The target is a DUF1851 domain-containing protein from Eubacteriales.

Target sequence: MDYALLQKIYNIKSFVGYTDEEIKGLRAGFESIPHTLYEIWKKCGKTSELFDHSNDPWVTLDFQRRYKWTRKTKGYFYILNENQGVYQVAIRRADMAEDDPPVYVVETDDDGTVNEIGQAENSLSAFMMGMLIYEAAISCFEFCAEDIIWYDDGDVEKIDGILNKYPYHVYNWYSDRIDLYTKTDEEILFVMQGDSPNGTYSARTETAYHEIDRLIGGIGER

Starting binder sequence: MTQVEKEVKELSDKVNKVDKEHGIKIKLDPEKFGSPHQVKIFGAQIVQKNKKSKALLKALKPHL

All structures and binding outcomes described here are computed predictions rather than measurements.

The first design, F33Y/K49E, ranks far lower than the start. The binder's loop residue F33 originally rests against the target's N83 and Q84, while K49, on helix 2, touches the target's W173 and Y174 and hydrogen bonds to the W173 backbone. Glutamate cannot donate that bond, which may matter, but the new complex is too uncertain for its contacts to be read.

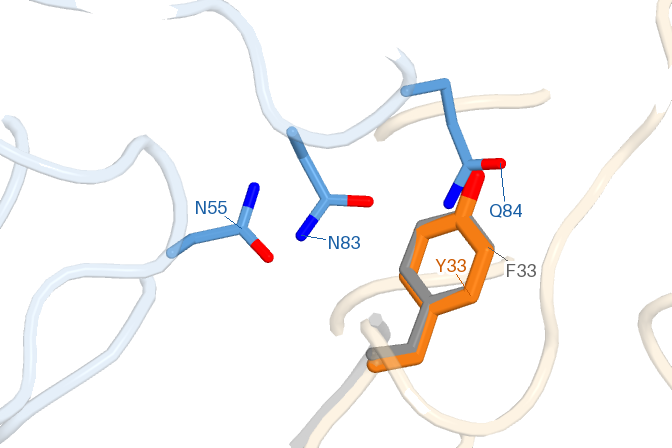
F33Y near the target's N55, N83 and Q84, with the old side chain gray, the new one orange and target residues blue. In every panel, a dashed line is a polar contact in that particular model; the description keeps to bonds found in a majority of the models.

K49Y/K61I also ranks far lower than the start. Tyrosine keeps contact with the target's W173 and Y174 but loses the hydrogen bond. On binder helix 3, K61 lies against the target's W150 and forms a salt bridge with E221; isoleucine does neither. The binder's K40 salt bridge and L64 backbone bond also disappear, suggesting a wider loosening.

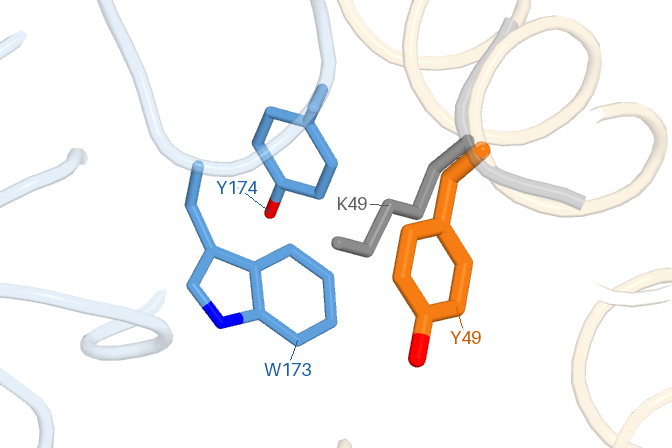
K49Y beside the target's W173 and Y174.

With I41F/K61Y, the design ranks lower. The binder's I41, on helix 2, sits against the target's I138, F190 and T200. Phenylalanine reaches further, to residues including Y134 and M192, while tyrosine at 61 keeps W150 but gives up the salt bridge. The binder's Q45, Q48 and L64 each lose a hydrogen bond, so the added bulk may come at the expense of fit nearby.

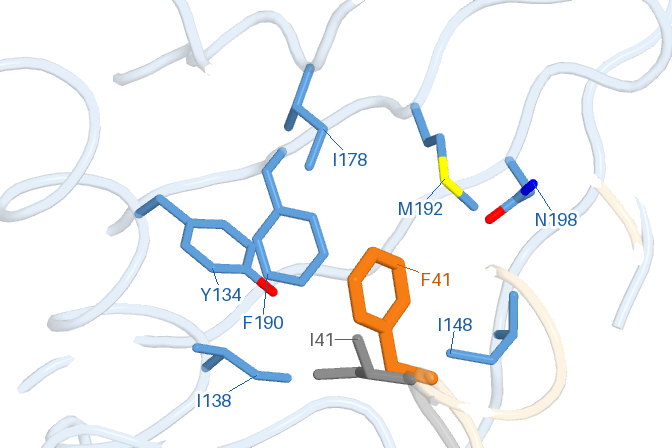
I41F among the target's Y134, I138, I148, F190 and M192.

K61Q/L64K ranks lower than the start too. Glutamine retains the contact with the target's W150 but has no charge to pair with E221. The binder's terminal L64 normally nestles against the target's I148, and their backbones share a hydrogen bond. Lysine leaves that hydrophobic neighbor and only grazes E221, plausibly freeing the end of the chain.

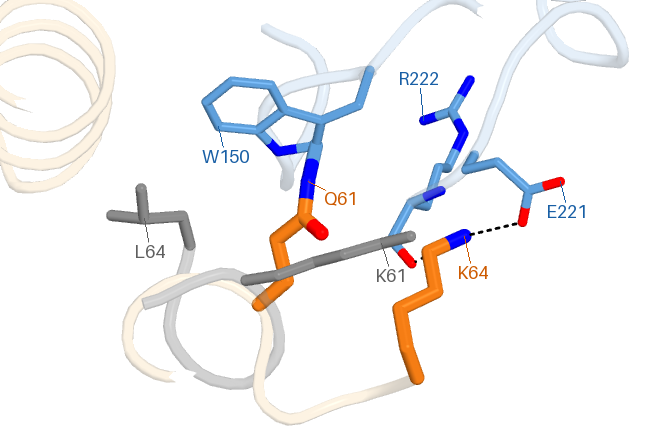
K61Q/L64K near the target's W150, E221 and R222, with the old binder overlaid on the new pose.

The pair F42L/Q48Y ranks far lower. Both sit on binder helix 2, where leucine at 42 trades contact with the target's Q84 for Y174. Q48 hydrogen bonds to the target backbone at M192, Q193 and S196, and tyrosine preserves only the bond to Q193. A compact amide probably suits this run of backbone groups better than a rigid ring.

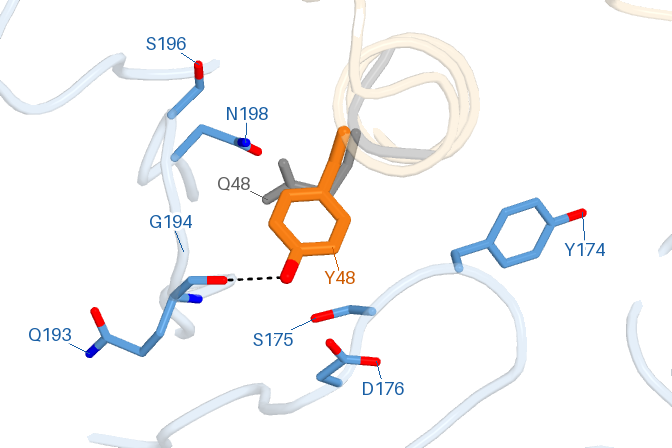
Q48Y near the target's Y174, S175, Q193, G194 and S196.

I41L/V47I ranks lower, although both substitutions are conservative. Leucine at 41 still meets the target's I138 and F190 but no longer T200, and isoleucine at 47, also on helix 2, touches the target's W150 just as valine does. These small differences do not clearly explain the drop.

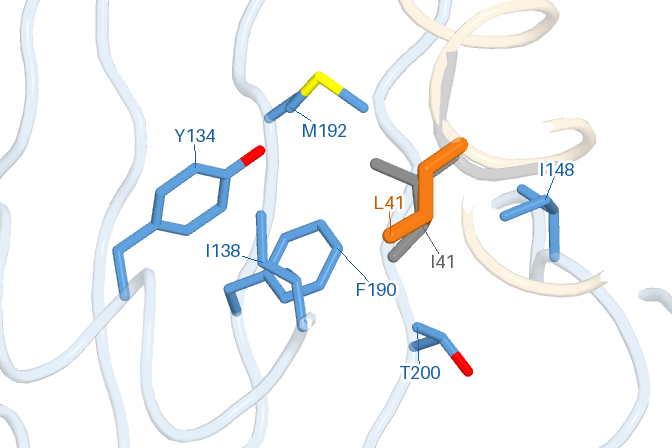
I41L near the target's I138, F190 and T200.

F33Y/A44E falls far lower in the ranking, and no reliable binding arrangement emerges. In the start, the binder's small A44 on helix 2 lies against the target's I148, where a longer, charged glutamate would probably be hard to accommodate. However, F33Y is now common to both designs with unreliable complexes, so its added hydroxyl is also suspect.

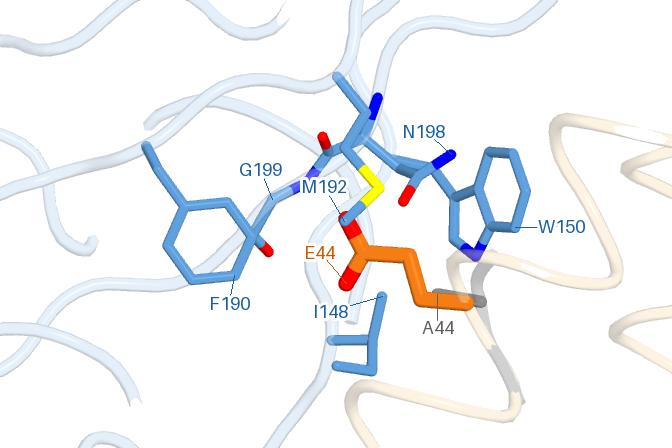
A44E near the target's I148, W150, F190 and M192.

Q48L/K61F likewise ranks far lower. Leucine stays near the target's M192 and S196, but its side chain cannot make glutamine's hydrogen bonds. Phenylalanine at 61 touches the target's I148 and W150 without the E221 salt bridge, and the binder's L64 comes away from I148. Greasy contact seems a poor replacement for these polar interactions.

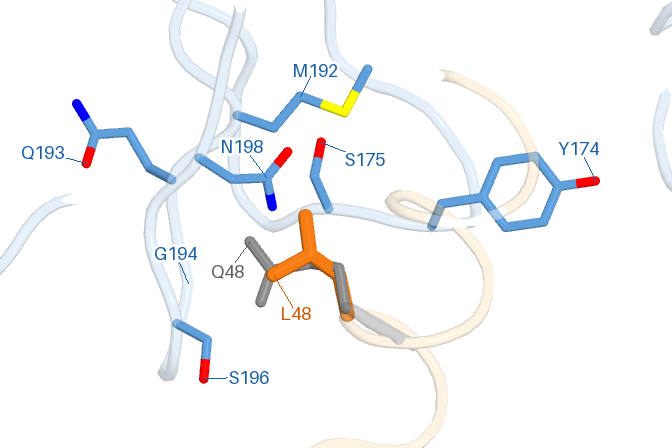
Q48L near the target's S175, M192 and S196.

Next, L28N/L64K ranks far lower than the start. Asparagine in the binder's loop touches the target's Q84 as leucine does, but lysine at 64 again abandons the target's I148. The salt bridges from the binder's K40 and K61 vanish as well. This is consistent with a hydrophobic terminus helping to secure that side of the interface, though L28N may contribute.

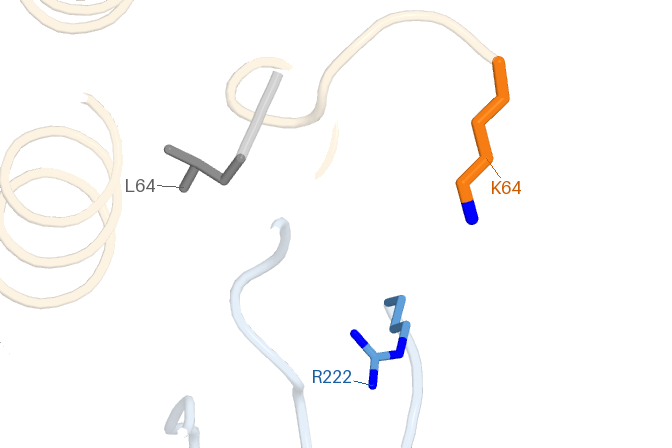
L64K near the target's R222, with the old binder overlaid on the new pose.

For F42S/K61H, the ranking is again far lower. Serine loses phenylalanine's contact with the target's Q84 and finds no lasting replacement. Histidine hydrogen bonds to the target's W150 but does not pair with E221, and the binder loses both the K40 salt bridge and the hold of L64 on the target's I148. Either substitution could be responsible.

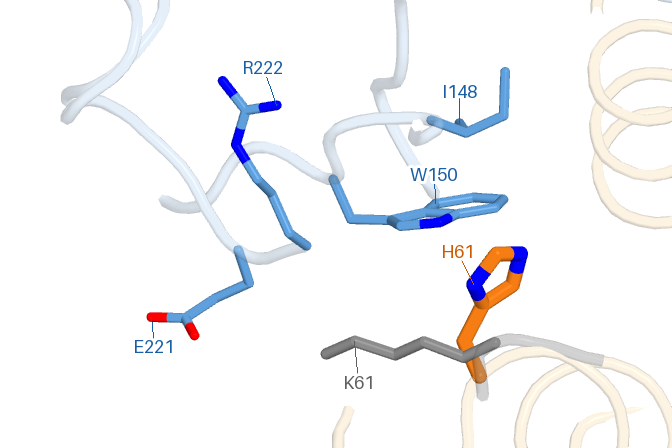
K61H near the target's I148, W150 and E221.

K32L/K52D ranks higher than the start and becomes the best design so far. In the binder's loop, leucine at 32 keeps the backbone hydrogen bond and contact with the target's N83 and adds contact with Q84. The binder's I26 also reaches the target's V86. Position 52 stays clear of the target as either residue. A snugger loop is a plausible explanation, but an indirect effect of K52D cannot be excluded. Both substitutions carry forward.

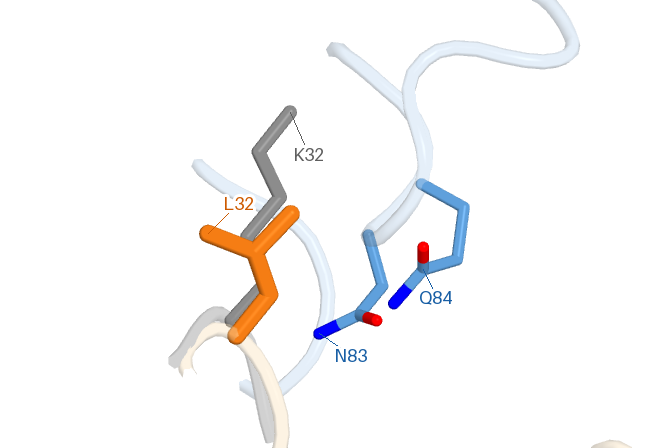
K32L beside the target's N83 and Q84.

Adding I41V/Q45E gives a design that ranks lower than the best design so far. Valine keeps the target's I138 and F190 but loses T200. Glutamate at 45, on helix 2, retains glutamine's contacts with the target's Y174 and M192 and gains hydrogen bonds to Y134 and N172, while the binder's Q48 loses its bond to Q193. Burying a charge among aromatic and nonpolar side chains may cost more than the new bonds return.

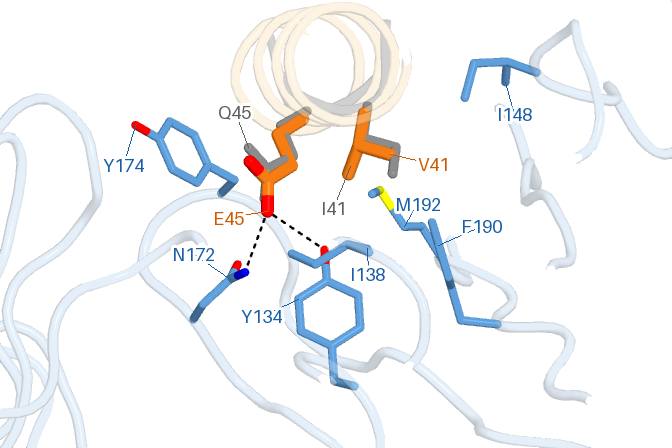
I41V/Q45E near the target's Y134, I138, N172, Y174, F190 and M192.

D19L/I41V ranks higher and is now the best design so far, carrying K32L/K52D with it. The contacts do not explain the gain: valine at 41 retains only the target's F190, and position 19, on helix 1, has no persistent target contact before or after. Leucine there might stabilize the binder's own fold. Since I41V appears in both this design and the previous one, Q45E looks the likelier cause of that earlier drop.

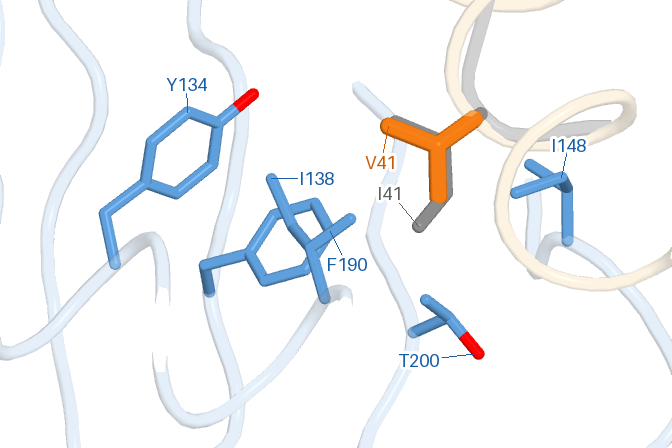
I41V near the target's I138, F190 and T200.

L57I/K61I ranks about level with the best design so far and is not kept. On helix 3, isoleucine at 57 loses leucine's contact with the target's W150, while isoleucine at 61 touches W150 but loses the E221 salt bridge. That bridge is evidently dispensable in this setting, perhaps because the binder picks up other contacts, including a hydrogen bond from Q45 to the target's N172.

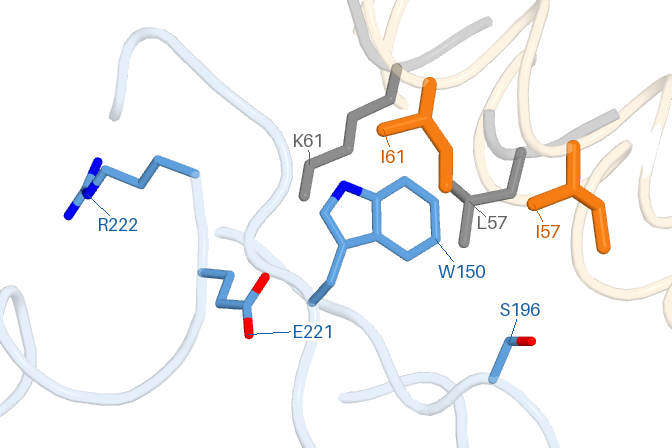
L57I/K61I near the target's W150 and E221.

A44T/L57F ranks lower. Threonine keeps alanine's contacts with the target's I148 and W150 and adds N198, and phenylalanine at 57 remains against W150. Meanwhile, the binder's Q48 and S53 lose hydrogen bonds to the target's Q193 and S196, respectively. As with glutamate earlier, position 44 may have little room for anything larger than alanine.

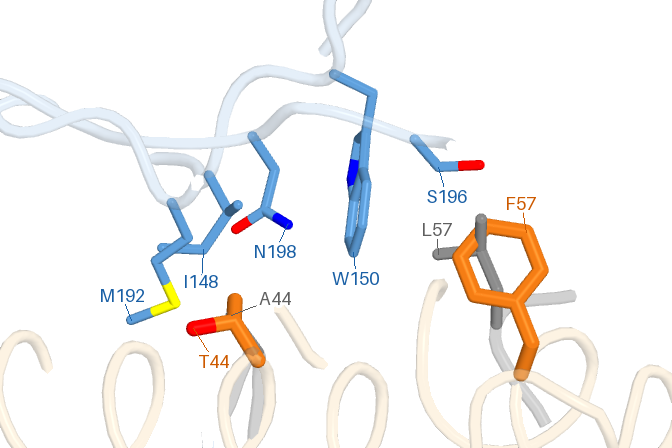
A44T/L57F near the target's I148, W150, S196 and N198.

K49Y/L57F leaves the ranking essentially unchanged, so the best design so far stands. Tyrosine again lies against the target's W173 and Y174 without lysine's hydrogen bond, and phenylalanine keeps W150. Both K49Y and K61I have now been tolerated with other partners, so their early drop may reflect their combination or the starting background. The tolerance of L57F here also points toward A44T as the trouble in the previous design.

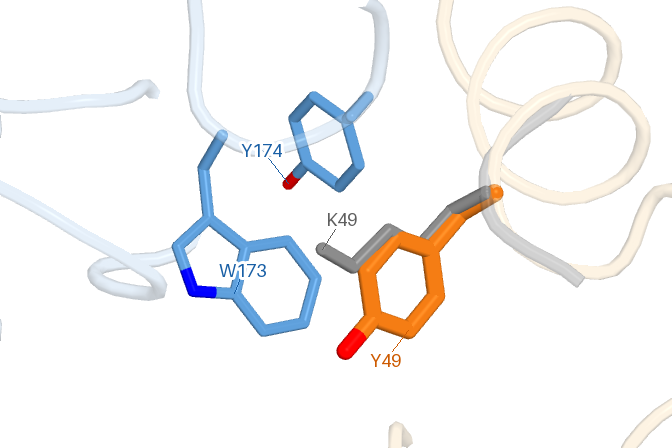
K49Y against the target's W173 and Y174.

With Q38Y/K61E, the design ranks far lower. Tyrosine at 38, on helix 2, extends glutamine's contact with the target's N55 to N83 and I138, and hydrogen bonds to the target's D56. Glutamate at 61 still touches W150 but places a negative charge beside the target's E221. Turning attraction into repulsion is a likely cost, although Q38Y is not tested alone.

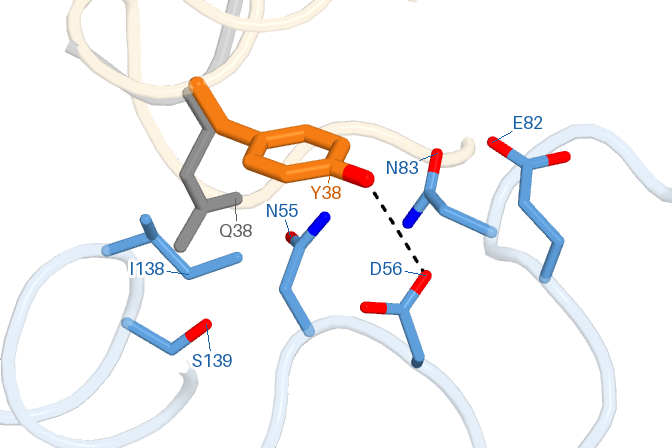
Q38Y near the target's N55, D56, N83 and I138.

L57F/L64I ranks about the same as the best design so far and is not adopted. Phenylalanine again keeps the target's W150. Isoleucine at 64 loses contact with W150 but, unlike lysine, preserves both the side-chain contact and the backbone hydrogen bond with the target's I148. Either of these aliphatic residues seems able to hold the terminus.

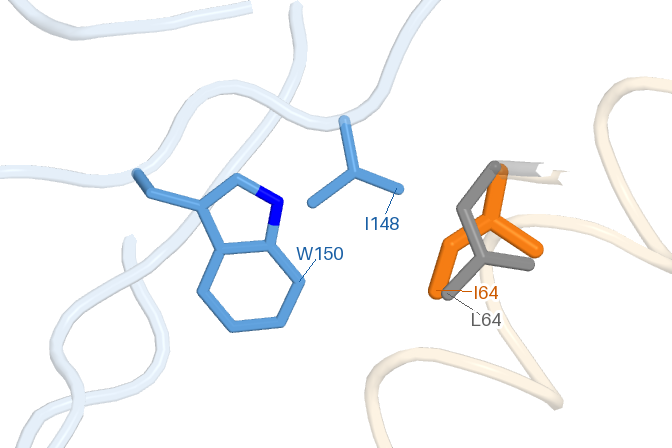
L64I near the target's I148 and W150.

The best design overall is D19L/K32L/I41V/K52D, which ranks far higher than the start and has a confidently predicted interface.

Final binder sequence: MTQVEKEVKELSDKVNKVLKEHGIKIKLDPELFGSPHQVKVFGAQIVQKNKDSKALLKALKPHL

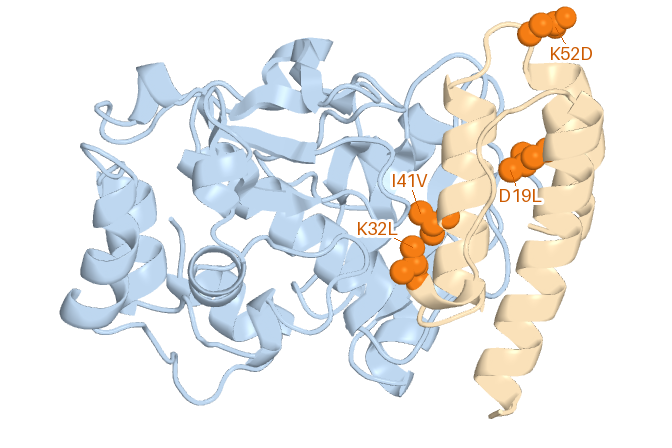
The whole final complex, with the target pale blue, the binder pale orange and the side chains that differ from the start shown as orange spheres.

The predictions favor a binder whose helix 2 carries the interface with closely fitted side chains. They favor valine at binder position 41 against the target's F190, alanine at 44 against I148 and W150, and neutral glutamine at 45 among Y134, Y174 and M192. Glutamine at 48 bonds to the target backbone from M192 to S196, and the binder's K40 pairs with the target's D147.

On one flank, the favored binder keeps L32, F33 and F42 against the target's N83 and Q84 region. On the other, it covers the target's W150 with V47 and a hydrophobic residue at 57, and holds I148 with leucine or isoleucine at 64. Lysine at 61 complements the target's E221, though isoleucine can be tolerated there, as can tyrosine at 49.

The predictions disfavor designs with a larger residue at 44, a ring at 41, replacements for F33, F42 or Q48, glutamate at 45 or 61, or lysine at 64. Because the substitutions come in pairs, each preference is an inference. Extra contacts alone are a poor guide to predicted binding: several designs that add them rank lower, while one that ranks higher loses some.